# Mutating an antibody Fv against a DUF4387 domain-containing protein

Target, a DUF4387 domain-containing protein: MRLEDLCAVCRSKNAGPFLITLDMIFKDPAAYGVVAAGRLITRELVADRYRIPPDDVVAIEYIDGLNAVKASYKRRVPAGSPGDPDCYGMNQEAPLLDISFPAELFNR

Starting Fv, with each chain numbered sequentially: VH: EVQLVESGGGLVQPGGSLRLSCATSGFTFSDYWMSWVRQAPGKGLVWIGEVSKSGGFINYTPSLKDQFTISRDNAKNTLYLQMNSLRAEDTAVYYCTRGLERLPYAGFRQFKYWGQGTLVTVSS VL: DIQMTQSPSSLSASVGDRVTITCRASQDVSFFLNWYQQKPGKAPKLLIYYADNLQSGVPSRFSGSGSGTDFTFTISSLQPEDIATYYCQQSLRIPITFGQGTKLEIK

Predicted complex (target, then binder):
């Protein structure tokens, strides 16, 4: 089960000059229920996909009322600096979209 | 074929040190987190700890943290366990293990692959 | 730390009997519970993962159930080759912990 196929919205944006926020809004409340009950999105998973230290993943938040997971991590290059390829923090979601969970997690 | 082969076990005096190795083959070693588990004779299984793909992130059972150090050499496809200040209660078979899954989502620690184990005996 | 408690610690049963082993977690582990078989002198073998999923190549007489804190492992019809010690293991929280084991013997 690809994360991309489970989400209605998966996007990134700046949260100030030093943070990126990833918003994962799930299509199906039942799929969100599995992800949230298991806490499937971990600091280690985000750190693995973004090739950053786990301590740079500053928050992972499960928002039951919105069927959403929010993950925040430290930017390598401050927003709007000369080395910034994406000054608005858009298009940072791609490493998460390739995550594929074992299908048996969703056959509960 | 996934293979895990532990070595370096043997007889050691109390207070001594020993380094265990786990040689791996049949899979891309650098894609997987690795773990050490031990079993004292006639006793249950005790998870010692784990190391991330790159070796940069390491978790231990807290009571063992000061005594054991886990490391890996991805160029040699080898996992290591450094054991210090050994006591009689550290006498056990030591296993290296690899999980079924390579992505560290919650619950990814299903230990599908085990070595044959190496015996460490701590005796005066 | 999550303590895993198995019941019984040992049992004897006859070939063909239904065997049930329970595992209780001290905290909620959802469905992140695995079962292992260990024969004397051998490494543990993963039988069941995510509480109820049978590992490839494991006979269908083995099954698991439960979620949260209470889990059950069942052998529907005991065979002579099932003599072993069985362990549960939670995979949700660090440190990873195993039950104390259940030694199964044939009468």
């Amino acid at each position: 089960m690809r994360l991309e196929d489970l989400c209605a919205v998966c996007r990134s944006k700046n949260a100030g000059p030093f943070l990126i926020t990833l918003d994962m809004i799930f299509k199906d409340p039942a799929a969100y229920g599995v992800v949230a009950a298991g806490r499937l999105i971990t600091r280690e998973l985000v750190a693995d996909r973004y090739r950053i230290p786990p301590d740079d993943v500053v928050a992972i938040e499960y928002i039951d009322g919105l069927n959403a997971v929010k993950a925040s991590y430290k930017r390598r290059v401050p927003a709007g600096s000369p080395g910034d390829p994406d000054c608005y923090g858009m298009n940072q979601e791609a490493p998460l979209l390739d995550i594929s969970f074992p299908a048996e997690l969703f056959n509960r | 074929e996934v293979q895990l082969v532990e070595s370096g076990g043997g007889l050691v005096q109390p207070g001594g040190s020993l380094r265990l190795s786990c040689a791996t083959s049949g899979f891309t070693f650098s894609d997987y987190w690795m773990s050490w588990v031990r079993q004292a004779p006639g006793k249950g299984l005790v998870w010692i700890g784990e190391v991330s793909k790159s070796g940069g992130f390491i978790n231990y059972t807290p009571s063992l943290k000061d005594q054991f150090t886990i490391s890996r050499d991805n160029a040699k496809n080898t996992l290591y366990l450094q054991m210090n200040s050994l006591r009689a209660e550290d006498t056990a078979v030591y296993y290296c293990t690899r999980g079924l899954e390579r992505l560290p989502y919650a619950g990814f620690r299903q230990f599908k692959y085990w070595g044959q184990g190496t015996l460490v005996t701590v005796s005066s | 730390d999550i303590q895993m408690t198995q019941s019984p610690s040992s049992l004897s049963a006859s070939v063909g009997d239904r065997v049930t082993i329970t595992c209780r977690a001290s905290q909620d582990v959802s469905f992140f519970l695995n079962w292992y078989q260990q024969k004397p002198g051998k490494a543990p073998k993963l039988l069941i993962y995510y509480a109820d999923n049978l590992q490839s190549g494991v006979p269908s007489r083995f099954s698991g159930s439960g979620s949260g804190t209470d889990f059950t492992f069942t052998i529907s019809s005991l065979q002579p080759e099932d003599i072993a010690t069985y362990y549960c293991q939670q995979s949700l929280r660090i440190p990873i912990t195993f039950g104390q084991g259940t030694k199964l013997e044939i009468k």

Every structure and binding effect here is computed rather than measured.

## VH F57D+Y105M

Predicted affinity falls sharply, so the starting Fv remains the template. VH Phe57 normally rests against target Glu44 and Pro54, and VH Tyr105 against target Phe101 and Pro102. The candidate cannot be placed reliably, so its contacts are unknown. Removing two rings while putting an acid near Glu44 is a plausible cause.

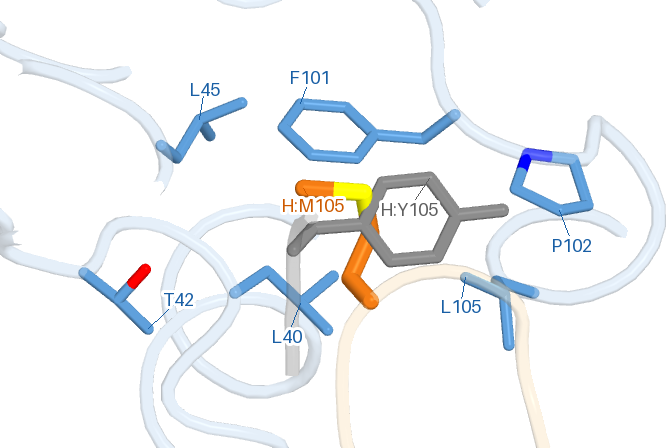
VH Y105M near target Leu40, Phe101 and Pro102, with the old side chain gray, the new one orange and target residues blue. Only one of the repeated predictions is pictured each time, with dashes for its possible hydrogen bonds; the text follows the consensus of the predictions, so the two can differ.

## VH W33K + VL F31V+Y49D+Y50V

This set is predicted to be harmful and is dropped. VH Lys33 trades packing for a salt bridge with target Glu44, but VL Asp49 puts a negative charge beside target Glu104, where tyrosine offered a hydrogen bond. The valines also cover less than the rings did: VL Val31 loses target Leu105, and VL Val50 loses Glu104. Repulsion and thinner packing probably outweigh the new bridge.

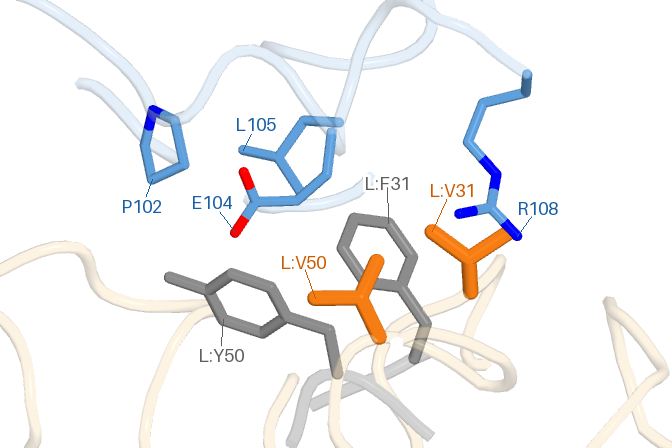
VL Y50V+F31V beside target Glu104, Leu105 and Arg108.

## VL D52H

Predicted affinity is essentially unchanged, and the template keeps its aspartate. The salt bridge from VL Asp52 to target Arg108 becomes a hydrogen bond from histidine, suggesting that a polar partner can serve here without a negative charge.

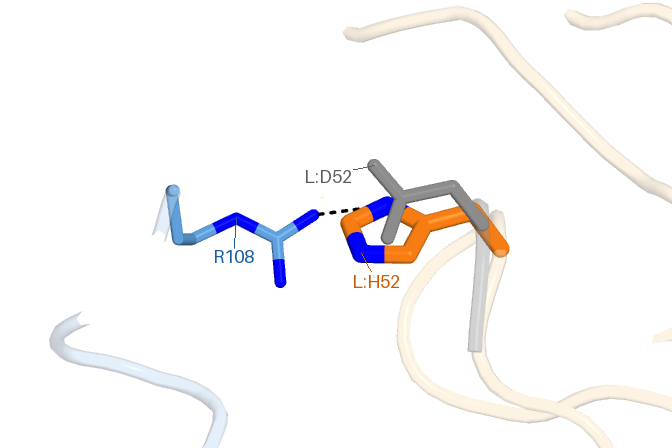
VL D52H next to target Arg108.

## VL N53R

Predicted affinity increases, making this candidate the template. VL Asn53 lies against target Glu104, whereas the longer arginine reaches the backbone of target Asn107 and hydrogen-bonds to it. That bond apparently matters more than the positive charge now sitting close to target Arg108.

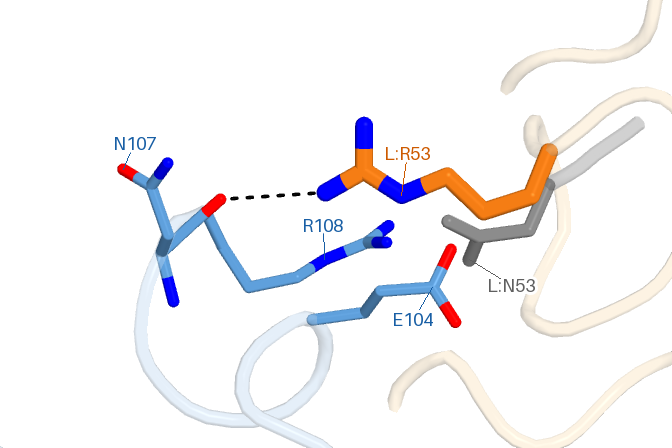
VL N53R among target Glu104, Asn107 and Arg108.

## VL Y49K

This framework mutation is predicted to be harmless, but offers no gain and is not kept. VL Tyr49 both hydrogen-bonds to target Glu104 and leans on it, while lysine forms a salt bridge. Even with some added packing elsewhere the exchange looks even, perhaps because pairing charges means stripping water from them.

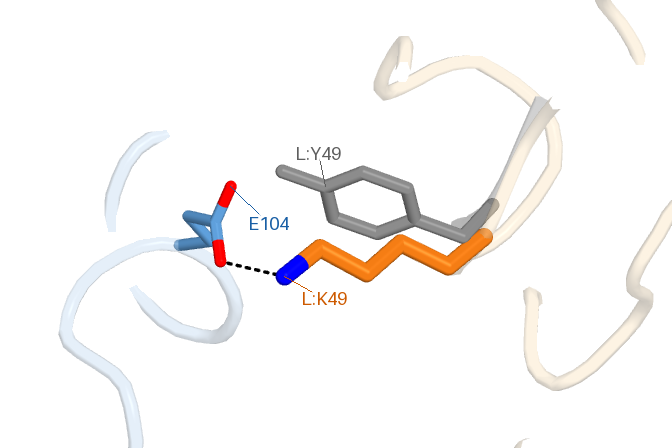
VL Y49K facing target Glu104.

## VH L103F+Y105A + VL Y49W+D52N

A large decrease in predicted affinity leaves the template as it is. There, VH Tyr105 spans target Leu40, Phe101, Pro102 and Leu105, but alanine reaches only Leu40. VH Pro104 also loses its backbone hydrogen bond to target Thr42.

VH Phe103 adds target Leu45, VL Trp49 gains Pro102 but gives up the bond to target Glu104, and VL Asn52 holds target Arg108 by a hydrogen bond in place of a salt bridge. Uncovering the hydrophobic patch probably contributes, though no mutation is isolated.

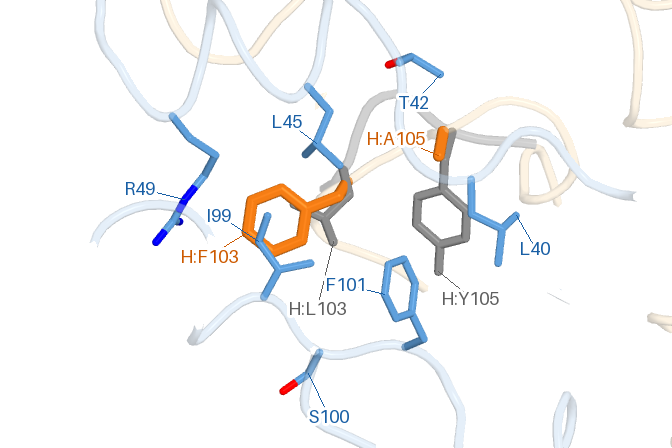
VH L103F+Y105A near target Leu40, Leu45, Ile99 and Phe101.

## VH K53R+E101P+Y105F + VL L92M

Predicted affinity decreases, and these mutations are set aside. VH Arg53 preserves the salt bridge to target Asp48, and VL Met92 shifts packing from target Gly38 to Ala37. However, VH Phe105 misses target Leu105, VH Pro101 gives up a faint contact with target Pro102, and VH Pro104 lets go of target Thr42 and Glu44. The new proline may reshape CDR-H3 by restricting its backbone.

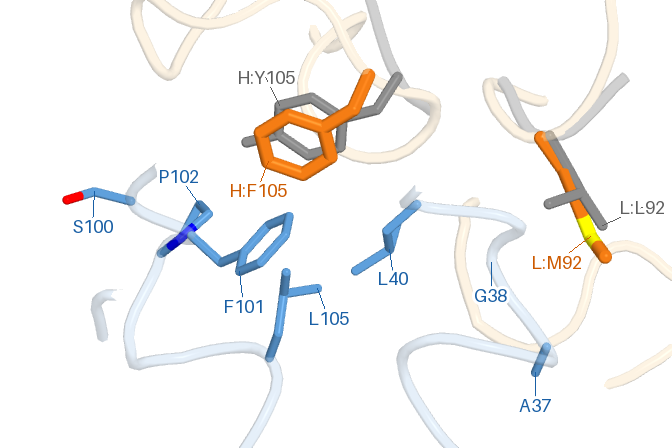
VH Y105F + VL L92M with target Ala37, Gly38, Leu40, Phe101 and Pro102.

## VH W33Y

Predicted affinity holds steady, so the template is unchanged. VH Trp33 sits against target Glu44, which the smaller tyrosine only grazes. Gains elsewhere may compensate, including a backbone hydrogen bond between VH Ala106 and target Leu40.

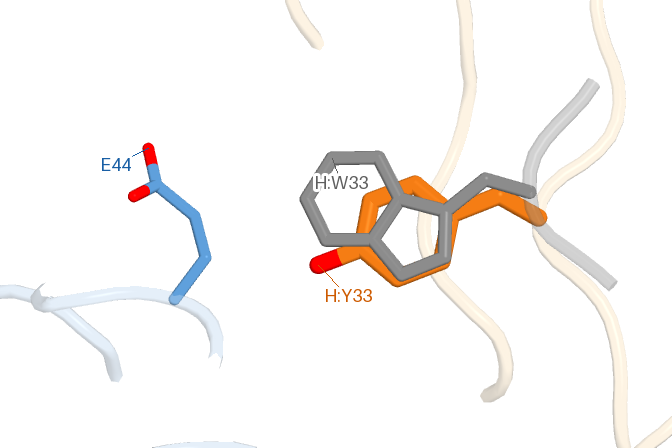
VH W33Y beside target Glu44.

## VH Y105S + VL R53Y

The pair is predicted to be harmful and is not adopted. VH Ser105 touches target Leu40 and bonds to its backbone, but leaves target Phe101, Pro102 and Leu105. VH Phe108 takes over only part of that patch. VL Tyr53 keeps the bond to target Asn107 and adds packing and a backbone bond at Glu104, so the cost seems likelier to lie in CDR-H3.

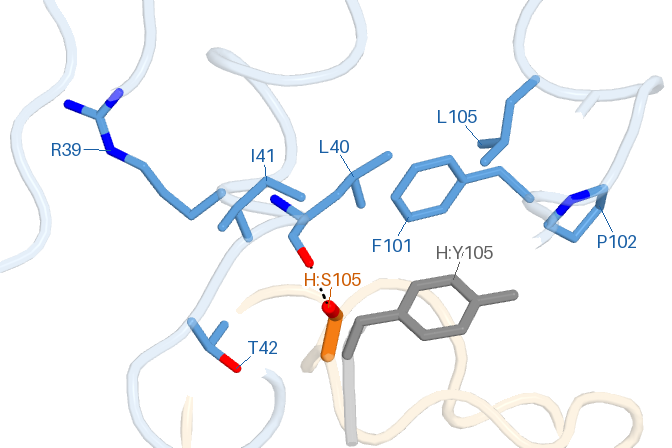
VH Y105S near target Leu40, Phe101, Pro102 and Leu105.

## VH A106N + VL Y50W+D52N+R53Q

Predicted affinity falls, and the template stands. VH Asn106 gains a hydrogen bond to the backbone of target Arg39, and VL Trp50 extends onto target Pro102. Against that, VL Gln53 loses the bond to target Asn107, VL Asn52 exchanges the target Arg108 salt bridge for a hydrogen bond, and VH Pro104 separates from target Thr42 and Glu44. The losses seem to dominate.

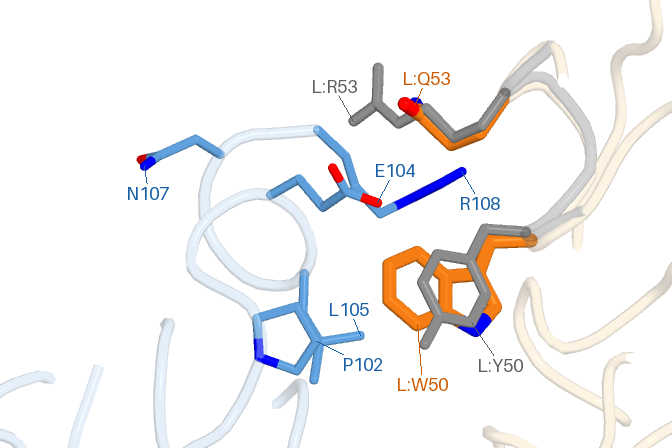
VL Y50W+R53Q with target Pro102, Glu104, Asn107 and Arg108.

## VL F31D

This single mutation decreases predicted affinity and is discarded. VL Phe31 lies against target Leu105 and Arg108. Aspartate gains a salt bridge to Arg108 but abandons Leu105, as does neighboring VL Phe32. Hydrophobic cover appears to be worth more here than another charge pair.

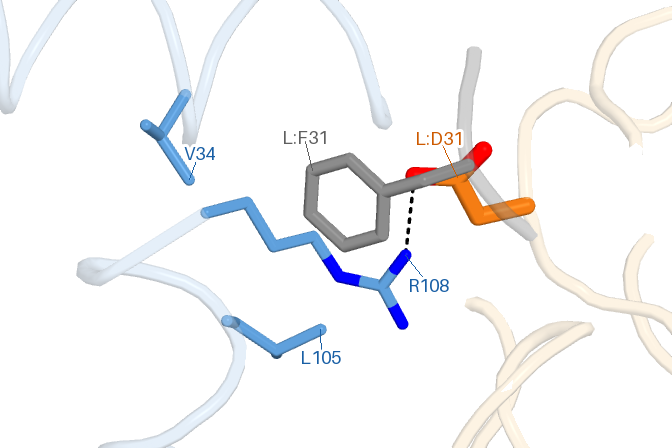
VL F31D near target Val34, Leu105 and Arg108.

## VH W33Y+Y105S+G107A + VL R53Y

Predicted affinity rises, and all four mutations enter the template. VH Ser105 hydrogen-bonds to the backbone of target Gly38 and Arg39, while VH Ala107 meets Gly38 where glycine made no lasting contact. VH Phe108 now covers target Leu40, Phe101, Pro102 and Leu105, the whole patch vacated by VH Tyr105. VH Tyr33 bonds to target Glu44, and VL Tyr53 rests on target Glu104 while keeping the Asn107 bond.

Y105S+R53Y is predicted to be harmful on its own and W33Y neutral, which hints that G107A helps the loop settle around the serine. It is never tested alone, so the credit belongs to the combination.

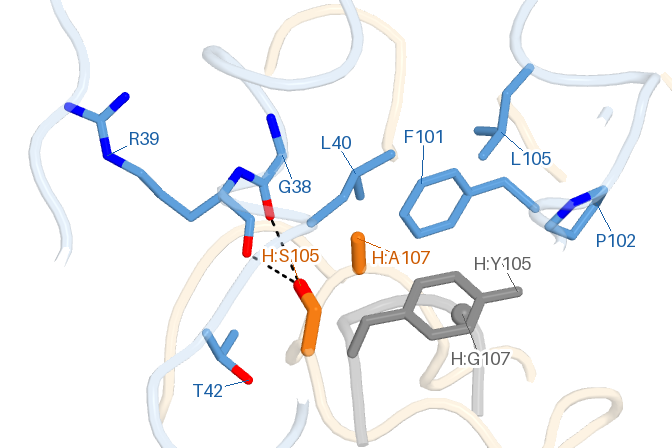
VH Y105S+G107A with target Gly38, Arg39, Leu40 and Phe101.

## VH F108Y + VL D52I

These mutations are predicted to be very harmful and are left out. VH Tyr108 retains target Leu40 and Pro102 but loses Phe101 and Leu105, possibly because its hydroxyl fits poorly in a nonpolar site. VL Ile52 touches target Arg108 with no polar group to replace the salt bridge. Either change could be responsible.

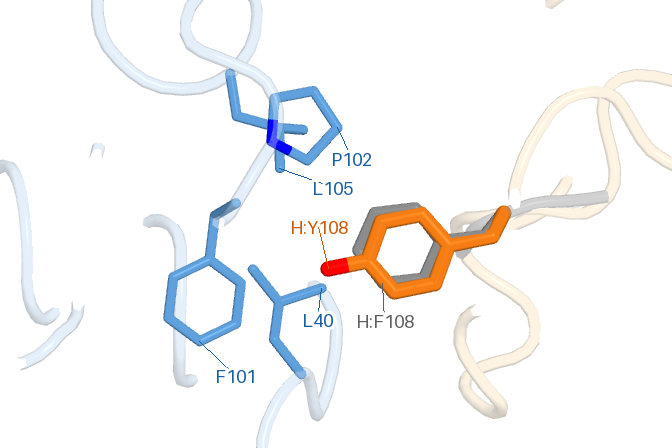
VH F108Y against target Leu40, Phe101, Pro102 and Leu105.

## VL F32L

Predicted affinity falls steeply, so phenylalanine stays. VL Phe32 spans target Ala37, Gly38 and Leu105, whereas leucine reaches only Gly38. VH Ser105 also loses its bond to Gly38. Hydrophobicity alone seems insufficient: the broad, flat ring probably bridges two stretches of the target and supports the adjacent CDR-H3.

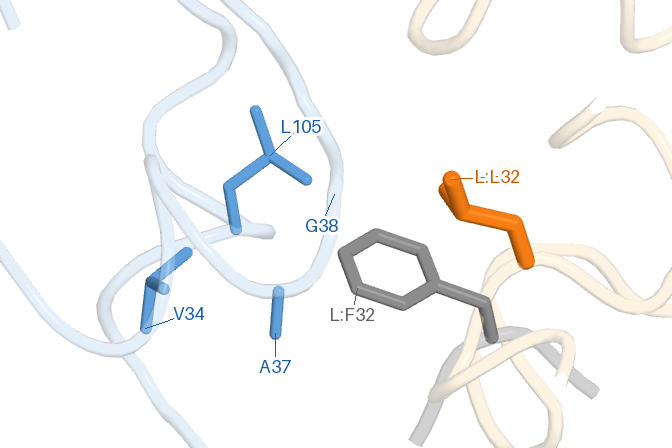
VL F32L near target Ala37, Gly38 and Leu105.

## VH F108I + VL F31I+Y50W+R93L

The candidate is rejected, with a large fall in predicted affinity. VH Ile108 keeps only target Leu40 from the hydrophobic patch, and VL Ile31 loses target Val34 and Leu105. VL Leu93 cannot make arginine's hydrogen bond to the backbone of target Ala37. VL Trp50 adds target Pro102, apparently too little to offset these losses.

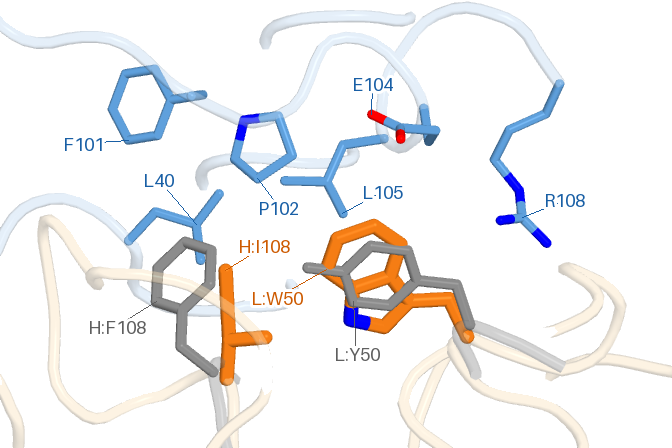
VL Y50W + VH F108I with target Leu40, Phe101, Pro102, Glu104 and Leu105.

## VL F31D+F32R+Y53E+R93D

Predicted affinity decreases greatly, and nothing is carried forward. No trustworthy bound structure emerges, so only the old contacts offer clues. Charges replace the two rings covering target Leu105, an acid replaces the tyrosine beside target Glu104, and the arginine bonded to target Ala37 disappears. Each could plausibly hurt.

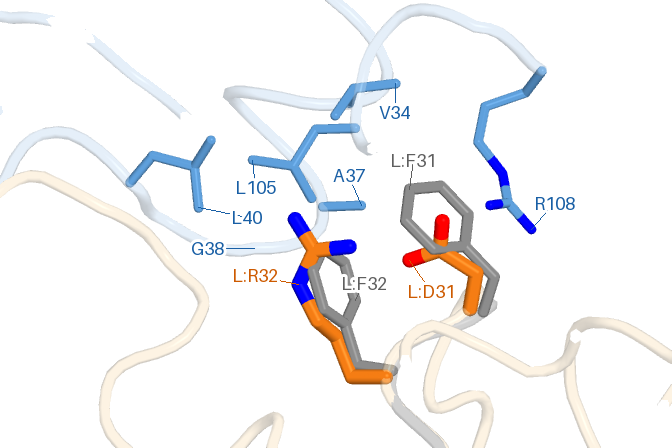
VL F32R+F31D overlaid on the template's pose, near target Val34, Ala37, Gly38 and Leu105.

## VH Y33G+F57W + VL Y49L+D52E

This combination is predicted to be strongly harmful, so the template is retained. VH Gly33 has no side chain to engage target Glu44, and VH Trp57 moves from target Pro54 onto Glu44. VL Leu49 touches target Glu104 without bonding to it, while VL Glu52 preserves the target Arg108 salt bridge. Losing both tyrosine hydrogen bonds, along with those from VH Ser105 to the target backbone, may explain the drop.

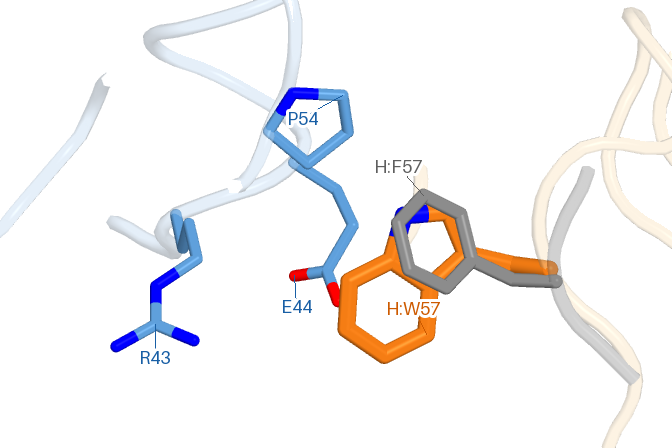
VH F57W beside target Arg43, Glu44 and Pro54.

## VH L100K + VL L92M

The pair is predicted to be helpful and joins the template. VL Leu92 only brushes target Ala37 and Gly38, while the longer, flexible methionine settles against Ala37. VH position 100 makes no stable target contact as leucine or lysine, so contacts cannot explain any part it plays. L92M also appears in an earlier unfavorable set, and neither mutation is tested separately.

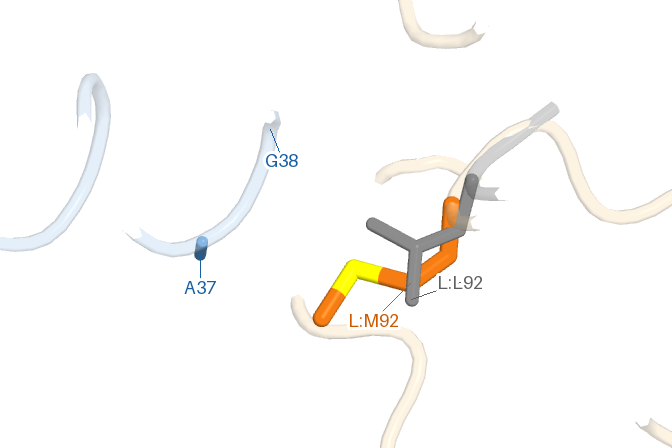
VL L92M next to target Ala37 and Gly38.

## VH W33Y+L100K+Y105S+G107A + VL N53Y+L92M

These accumulated mutations give the best design overall, with a confidently modelled interface and a large increase in predicted affinity over the start.

Its sequence: VH: EVQLVESGGGLVQPGGSLRLSCATSGFTFSDYYMSWVRQAPGKGLVWIGEVSKSGGFINYTPSLKDQFTISRDNAKNTLYLQMNSLRAEDTAVYYCTRGKERLPSAAFRQFKYWGQGTLVTVSS VL: DIQMTQSPSSLSASVGDRVTITCRASQDVSFFLNWYQQKPGKAPKLLIYYADYLQSGVPSRFSGSGSGTDFTFTISSLQPEDIATYYCQQSMRIPITFGQGTKLEIK

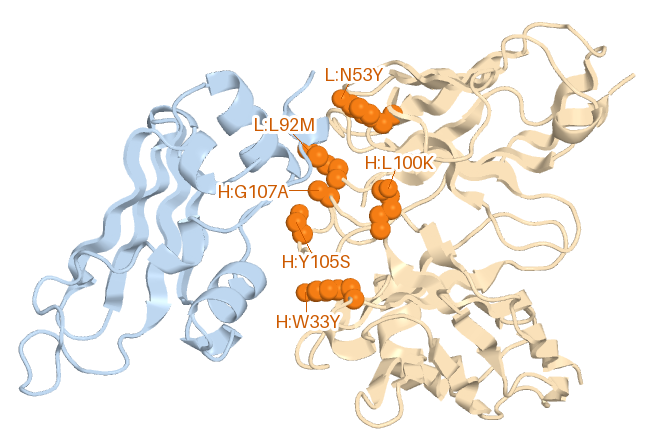
The whole complex, with the target pale blue, the Fv pale orange and side chains that differ from the start as orange spheres.

## What this target wants from a binder

The predictions favor aromatic cover on the target's nonpolar surface: VH Phe108 over Leu40, Phe101, Pro102 and Leu105, VL Phe32 across Ala37, Gly38 and Leu105, and VL Phe31 on Val34 and Leu105. Single mutations support the two VL rings most directly. Small residues, VH Ser105 and Ala107, fit along the target backbone at Gly38 and Arg39, but are favored only as part of a set. Likewise, VL Met92 on target Ala37 is supported together with VH Lys100.

Around this core, the models favor polar partners: VH Tyr33 for target Glu44, VH Lys53 for Asp48, tyrosine or lysine at VL 49 for Glu104, and aspartate or histidine at VL 52 for Arg108. Long hydrogen-bond donors at VL 53 and VL 93 reach the target backbone at Asn107 and Ala37.

The predictions argue against replacing the core phenylalanines with aliphatic or charged residues, placing acids beside target Glu44 or Glu104, and shrinking VH Tyr105 unless another ring takes over its whole patch.